Side-chain substitutions in a minibinder designed against a Herbidospora ATPase

The target is an ATPase from Herbidospora, or possibly one domain of it, with the sequence: MAFPDRIERTVHIGRPQEQVWAAITTAEGLGTWFGEAAEGEVKVGGTVELSWQSGDTARLRVERLDPQSVFAYSWHIYGLPESDPRRTYVEFTLTPDAEGTSLTVVETGFAQLDHDEHAKAFDGNTRGWKHELDELVAYVHG

The starting minibinder has the sequence: SRLLEFLERFMPREEAEEDTEELVRFPGWYAAVLMRRIVREYGMSQEDMMEFIRLVKEARAEQ

Structure prediction before any mutation:
Amino acid sequence: MAFPDRIERTVHIGRPQEQVWAAITTAEGLGTWFGEAAEGEVKVGGTVELSWQSGDTARLRVERLDPQSVFAYSWHIYGLPESDPRRTYVEFTLTPDAEGTSLTVVETGFAQLDHDEHAKAFDGNTRGWKHELDELVAYVHG
Amino acid sequence: SRLLEFLERFMPREEAEEDTEELVRFPGWYAAVLMRRIVREYGMSQEDMMEFIRLVKEARAEQ
Repeated sequence: MAFPDRIERTVHIGRPQEQVWAAITTAEGLGTWFGEAAEGEVKVGGTVELSWQSGDTARLRVERLDPQSVFAYSWHIYGLPESDPRRTYVEFTLTPDAEGTSLTVVETGFAQLDHDEHAKAFDGNTRGWKHELDELVAYVHG
Repeated sequence: SRLLEFLERFMPREEAEEDTEELVRFPGWYAAVLMRRIVREYGMSQEDMMEFIRLVKEARAEQ
């Protein structure tokens, strides 16, 4: 009966944790690897708006910012009307290792959705994270 | 569809059919990310990119 609540994906980046942290917690980084532009402030309680040349946008509400360790935000669930208050929670966790940094993204909250809503949002965001984490790795390696 | 015919200018029909379906089925940030990848992969001119964007919006509106 319950649909999966959680997306999880891990990538390894052959760069120091500080560089990976800057990529995910600055408007410059977020507006390059994630969106095509970003506006706003990356701090708890702040909002960052991403935009793409397609005209699509995403608004991130920053929920957690543990320096060089955890960055988390919530955002609207795609496929729902803009007035829908339901959100998913996205958490990036950085773990240093001998060869660089392991980055894991977890997105939770998809169990709030009915069957049709879930099929679009969960599958779409799973596909989105696969592509965007590749963009992040490329961005950090420069 | 017009989007499908447009994409066939750049890629084989089977790939164009798959991309058309995904762009319409998964609106929002994934579609934006997919569009960016396609534009880069096929080296679309600015004119072609603008047409691509217009056709995707048109196809979504027909849902």

All structures and changes in binding described here are predictions, not measurements.

The first mutant changes binder Arg36 to Tyr, Arg40 to Ile and Met49 to Phe. Arg36 lies against target Glu36 and forms a salt bridge with target Glu132, Arg40 pairs with target Glu135, and Met49 touches target Gln53. A large loss is predicted, with no reliable bound structure. Removing both positive charges from beside these glutamates is a plausible cause, though no substitution is tested alone.

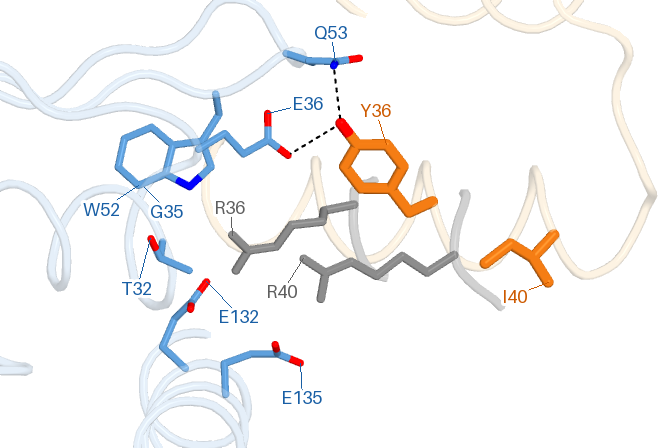
Arg36 to Tyr and Arg40 to Ile near target Glu36, Glu132 and Glu135, with old side chains gray, new ones orange and target residues blue. Dashes in these pictures mark polar contacts in a single prediction; the text goes by what most predictions agree on, which may be fewer bonds.

Again from the starting design, binder Tyr30 goes to Phe, Arg36 to Ile and Arg60 to Tyr. Tyr30 rests on target Arg127, Gly128 and His131, while the arginines pair with target Glu132 and Asp56, respectively. The combination is computed to be strongly unfavorable, and its placement is uncertain. Phe keeps the aromatic ring, so the missing charges are the more obvious suspects.

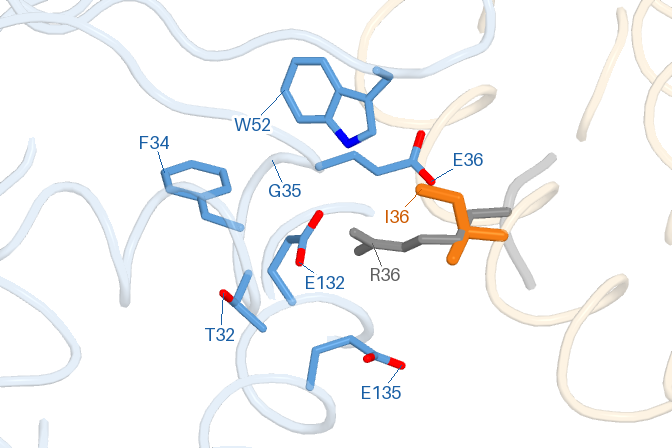
Arg36 to Ile, with target Glu36, Trp52 and Glu132.

Binder Ala32, which sits in the third helix against target Trp52 and Asp56, is next changed to Pro. This is expected to hurt. Proline touches the same residues, and binder Arg36 even gains a hydrogen bond to the backbone of target Phe34, so the contacts do not explain the loss. Proline lacks a backbone amide hydrogen and may strain the helix.

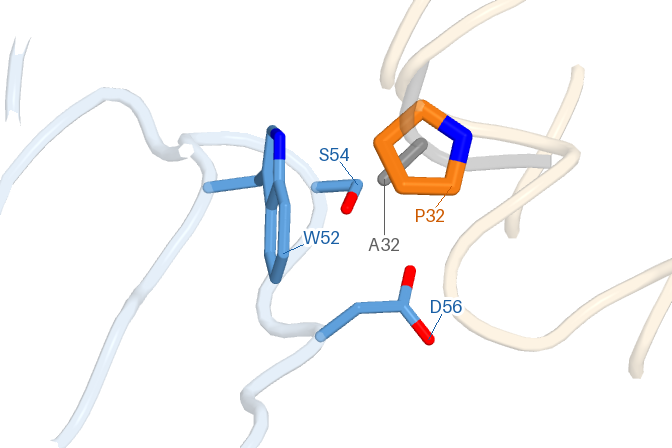
Ala32 to Pro, with target Trp52, Ser54 and Asp56.

Another mutant takes binder Glu22 to Gln, Pro27 to Glu and Arg37 to His. Glu22 pairs with target Arg127, Pro27 grazes target Tyr78, and Arg37 lies against target His131 and hydrogen bonds to it. The result is a large predicted loss, without a dependable model of the complex. Neutralizing Glu22, freeing the loop at Pro27 and shortening Arg37 could each contribute.

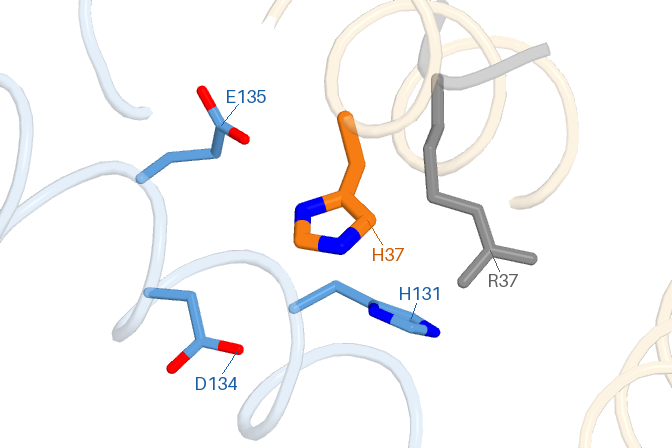
Arg37 to His, with target His131, Asp134 and Glu135.

Binder Arg25 to Glu is then combined with Tyr30 to Gln and Val33 to His. Arg25 forms a salt bridge with target Asp123, Tyr30 covers the target helix around Gly128, and Val33 touches target Trp52, His131 and Glu132. These substitutions are expected to hurt badly, and no clear binding position emerges. Glu25 would face a like charge, and Gln30 offers no ring for packing.

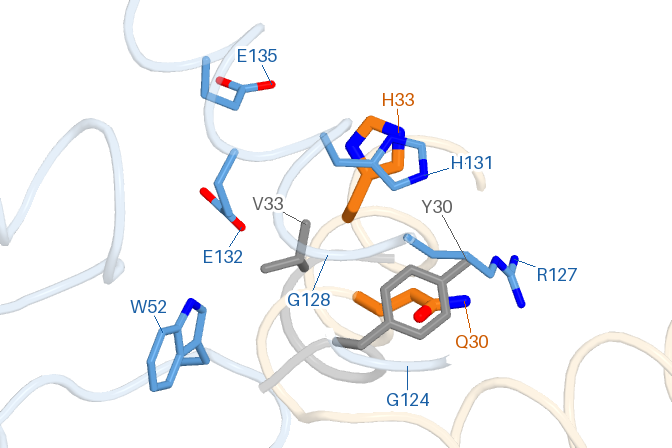
Val33 to His and Tyr30 to Gln, with target Trp52, Arg127, Gly128, His131 and Glu132.

The following mutant changes binder Trp29 to Glu, Arg36 to Phe and Arg40 to Tyr. Trp29 occupies a pocket formed by target Phe34, Trp52, Trp75, Asn125, Gly128, Trp129 and Glu132, hydrogen bonding to Asn125, and the arginines pair with target Glu132 and Glu135. The computed effect is very unfavorable, with no trustworthy complex. Burying a carboxylate among aromatic rings is probably costly, although the salt bridges are removed too.

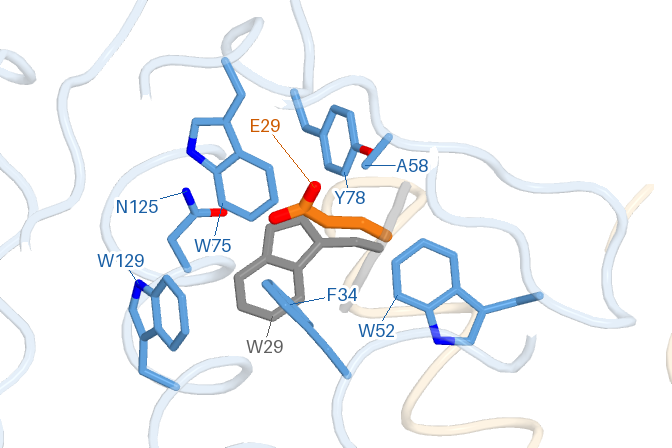
Trp29 to Glu, laid onto the earlier design's pose, with target Phe34, Trp52, Trp75, Asn125 and Trp129.

In the fourth helix, binder Ile53, which touches target Ser54, is shortened to Val. This is expected to help, and the mutant becomes the best design so far. Valine still meets Ser54. Elsewhere, binder Tyr30 trades its contact with target Gly128 for one with Gly124, and binder Arg36 gains a hydrogen bond to the backbone of target Phe34. The smaller side chain may let the binder settle differently, but the local contact gives no explanation.

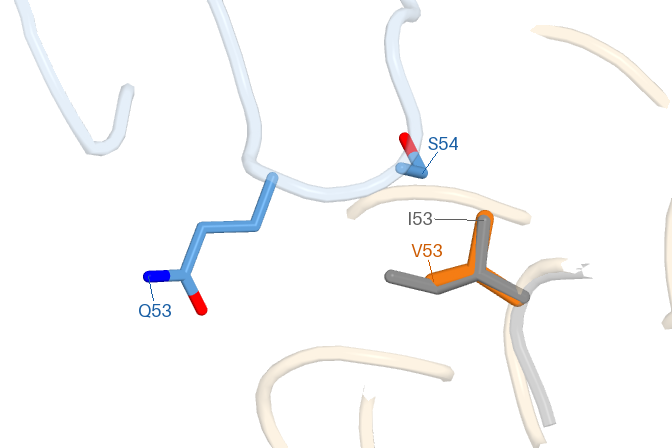
Ile53 to Val, with target Gln53 and Ser54.

With Val53 carried forward, binder Glu22 goes to Tyr, Tyr30 to Gln and Lys57 to Arg. Glu22 pairs with target Arg127, Tyr30 lies on target Gly124, Arg127 and His131, and Lys57 only brushes target Ser54. A large loss is predicted. Tyr22 makes only glancing contact with target Gly124 and Arg127. Gln30 touches target Tyr78 and Gly124 and hydrogen bonds to Asn125 and the Tyr78 backbone, while Arg57 bonds to the backbone of target Ser54. The new hydrogen bonds apparently cannot make up for the salt bridge and aromatic packing.

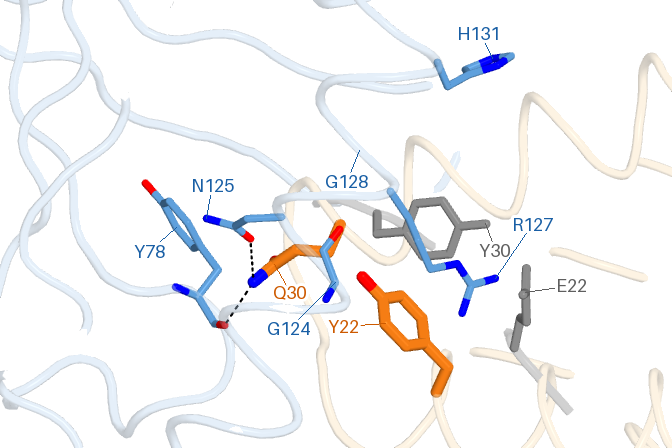
Tyr30 to Gln and Glu22 to Tyr, with target Tyr78, Gly124, Asn125 and Arg127.

Binder Tyr42, a third-helix residue with no persistent target contact, is changed to His. The substitution is computed to be strongly unfavorable. His42 also stays clear of the target, but binder Arg36 loses its salt bridge with target Glu132 and its hydrogen bond to the backbone of target Phe34. Tyr42 may therefore support the interface indirectly, perhaps through packing within the binder.

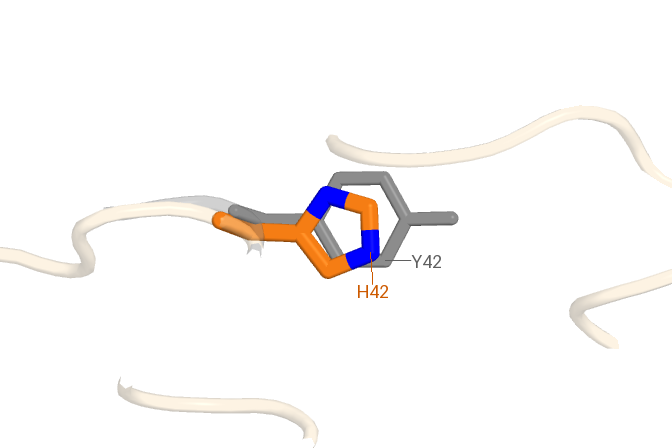
Tyr42 to His, with no target residue close enough to be drawn.

The next mutant changes binder Phe26 to His, Tyr30 to Gln and Arg36 to Tyr. Phe26 and Tyr30 together cover the target helix from Lys120 to His131. Arg36 touches target Glu36, pairs with Glu132 and hydrogen bonds to the backbone of target Trp33, Phe34 and Gly35. The set is expected to hurt severely, and the binder cannot be placed with confidence. Weaker packing on the helix and the loss of arginine's charge and hydrogen bond donors are both plausible causes.

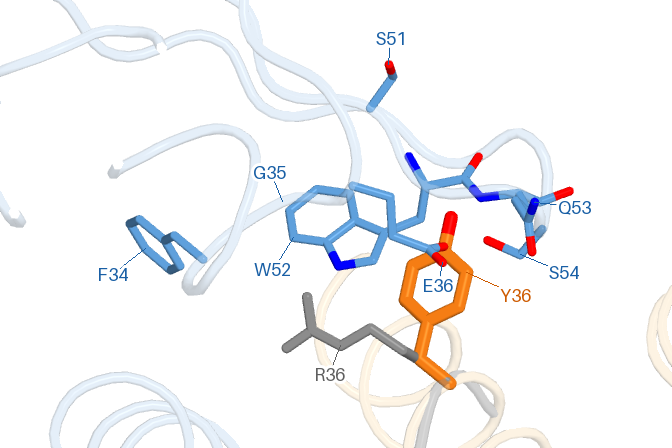
Arg36 to Tyr, laid onto the earlier design's pose, with target Phe34, Gly35, Glu36 and Trp52.

Binder Trp29, whose pocket in the best design so far also includes target Tyr78, is changed on its own to Phe. The predicted loss is large. Phe29 stays in the pocket but no longer reaches target Trp52 or Tyr78, although binder Pro27 now rests on Tyr78 and binder Tyr30 regains target Gly128. In this setting, the smaller ring seems to leave the pocket underfilled.

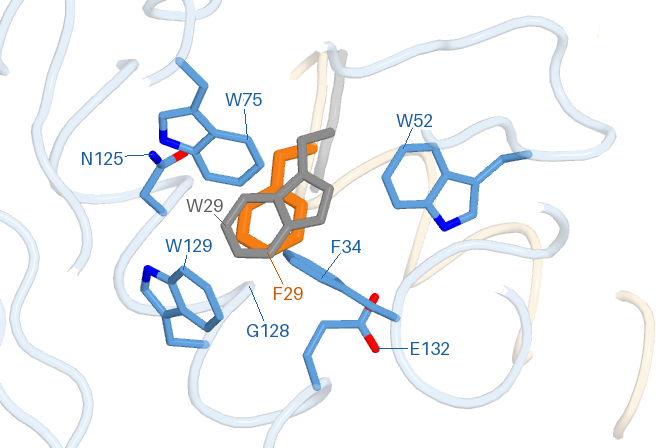
Trp29 to Phe, with target Phe34, Trp52, Trp75 and Trp129.

Binder Ala32 to Pro is tried again, now alongside Val53, with the alanine still against target Trp52 and Asp56. It is computed to be very unfavorable, and this time no reliable complex is obtained. Both results are consistent with proline disturbing the helix that carries much of the interface.

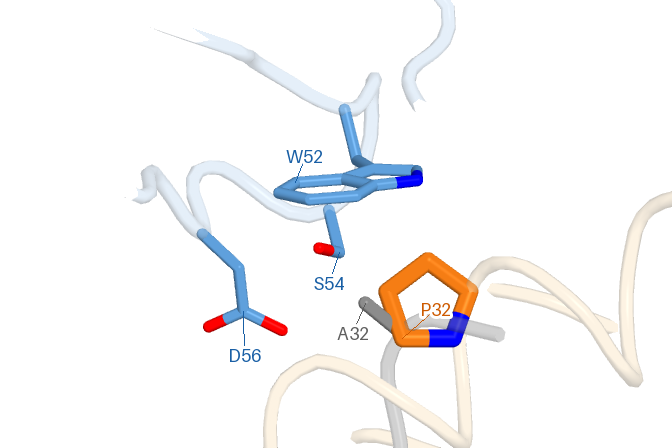
Ala32 to Pro, with target Trp52, Ser54 and Asp56.

A further mutant combines binder Trp29 to Phe, Ala31 to Lys and Val33 to Tyr. Trp29 fills the aromatic pocket, Ala31 has no lasting target contact, and Val33 touches target His131 and Glu132. The outcome is a predicted gain, and all three substitutions join Val53 in the best design so far. Phe29 now reaches target Trp52 and Tyr78, Lys31 forms a salt bridge with target Asp56, and Tyr33 extends to target Glu135. Binder Pro27 settles against target Tyr78 and Lys120, and binder Tyr30 shifts from target Gly124 to Gly128. Binder Arg36 loses its bond to the target Phe34 backbone, and binder Arg37 no longer lies against target His131. Since Phe29 alone is predicted to hurt, Lys31, Tyr33 or both probably compensate, perhaps by seating the ring better.

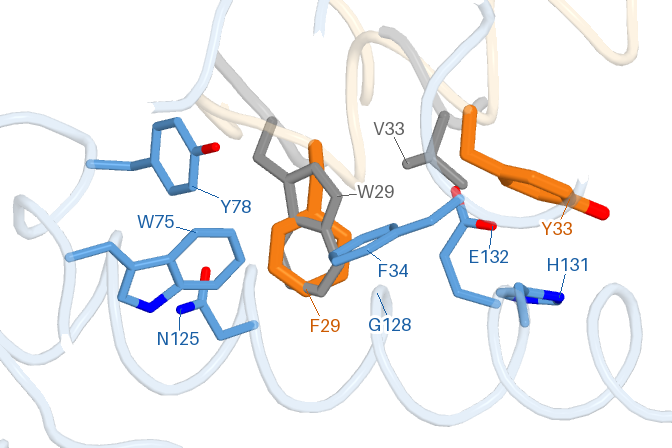
Trp29 to Phe and Val33 to Tyr, with target Phe34, Trp75, Tyr78, His131 and Glu132.

From this design, binder Pro27 goes to His, Tyr33 to Asn and Arg36 to Tyr. Pro27 rests on target Tyr78, Gly79 and Lys120, and Tyr33 on target His131, Glu132 and Glu135. Arg36 pairs with target Glu132 and bonds to the backbone of target Thr32 and Trp33. A large loss is predicted, with the bound arrangement unresolved. The mutant gives up a rigid loop residue, a broad ring and a charge, any of which might matter.

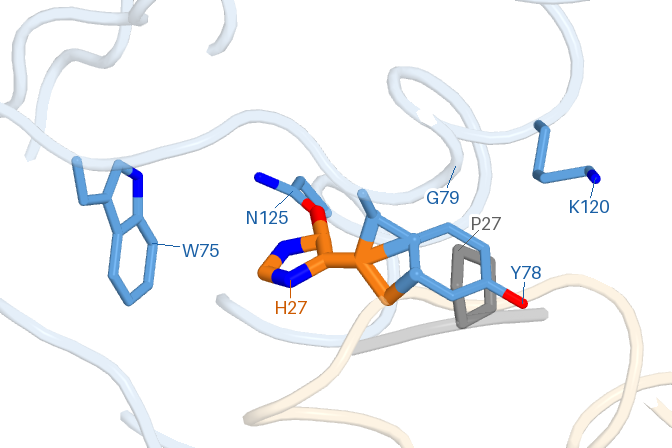
Pro27 to His, with target Tyr78, Gly79 and Lys120.

Binder Glu22 to Asp is next combined with Tyr30 to Gln and Tyr33 to Gln. Glu22 pairs with target Arg127, and the tyrosines lie along the target helix from Arg127 to Glu135, both touching His131. This is expected to hurt greatly and yields no convincing complex. Aspartate keeps the charge but has less reach, and the flexible glutamines probably cover the helix less well than rings do.

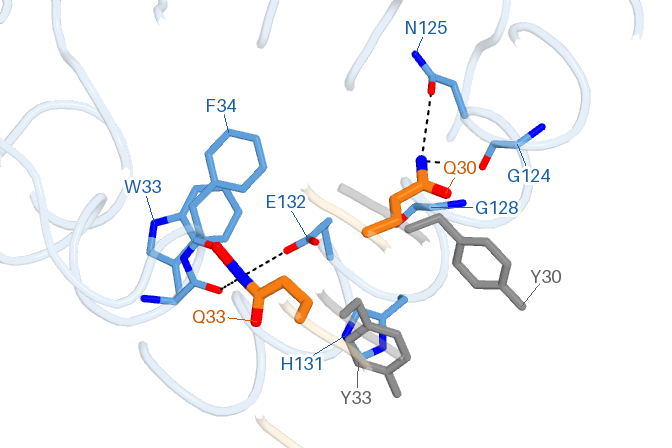
Tyr33 to Gln and Tyr30 to Gln, with target Gly124, Gly128, His131 and Glu132.

Binder Met49, which lies in the fourth helix against target Gln53, is changed to Asn. The computed effect is essentially neutral, and Met49 is retained. Asn49 hydrogen bonds to the same glutamine, suggesting that a polar contact serves about as well as packing here.

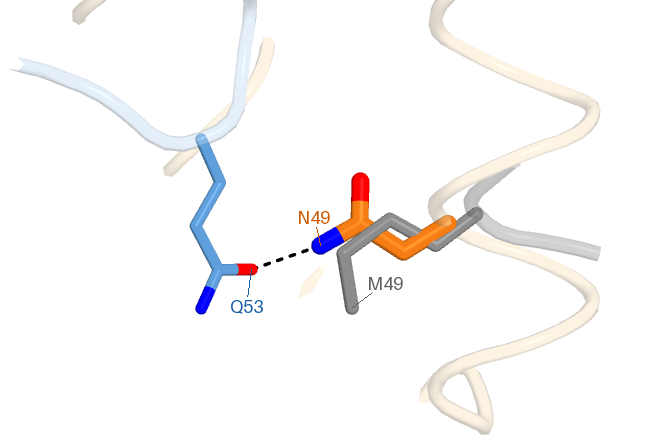
Met49 to Asn, with target Gln53.

Another mutant changes binder Glu22 to Gln, Tyr30 to Thr and Met35 to Leu. These residues contact target Arg127, the target helix around Gly128, and target Ser54, respectively. The combination is computed to be strongly unfavorable, with no well-defined complex. Losing the Glu22 charge and the Tyr30 ring seems more disruptive than exchanging one hydrophobic residue for another, but the effects cannot be separated.

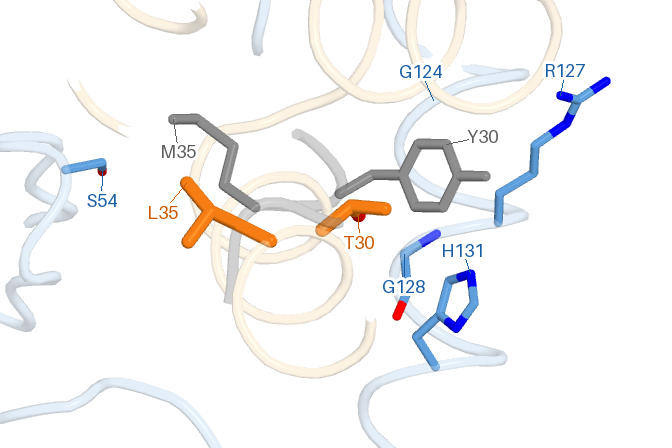
Tyr30 to Thr and Met35 to Leu, with target Ser54, Arg127, Gly128 and His131.

The best design overall carries Trp29 to Phe, Ala31 to Lys, Val33 to Tyr and Ile53 to Val. It represents a large predicted gain over the start, has a confidently modelled interface, and has the sequence: SRLLEFLERFMPREEAEEDTEELVRFPGFYKAYLMRRIVREYGMSQEDMMEFVRLVKEARAEQ

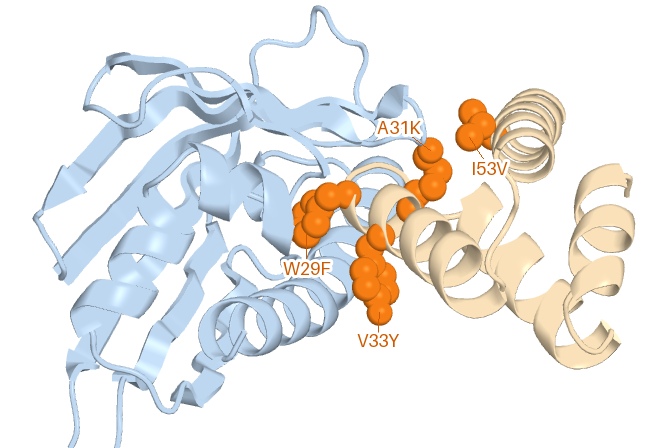
The final complex, with the target pale blue, the binder pale orange and the side chains that differ from the start as orange spheres.

Against this target, the predictions favor an aromatic residue at binder position 29, filling the pocket lined by target Phe34, Trp52, Trp75, Tyr78 and Trp129. Trp suits it, whereas Phe is favored only in the company of Lys31 and Tyr33. Binder Phe26, Tyr30 and Tyr33 lay rings along the target helix from Asp123 to Glu135, where Gly124 and Gly128 leave room for close packing, and binder Pro27 meets the target loop at Tyr78. Around this core, the favored design matches charges: binder Glu22 with target Arg127, and binder Arg25, Lys31, Arg36 and Arg40 with target Asp123, Asp56, Glu132 and Glu135, respectively. Val is preferred to Ile at binder position 53, while position 49 accepts Met or Asn.

The predictions argue against Pro at binder position 32 and against His in place of binder Tyr42, even though that residue makes no steady target contact. They also disfavor mutants that remove the salt bridges or replace the interface rings with polar side chains, though this evidence comes mostly from combined substitutions and does not establish the cost of each.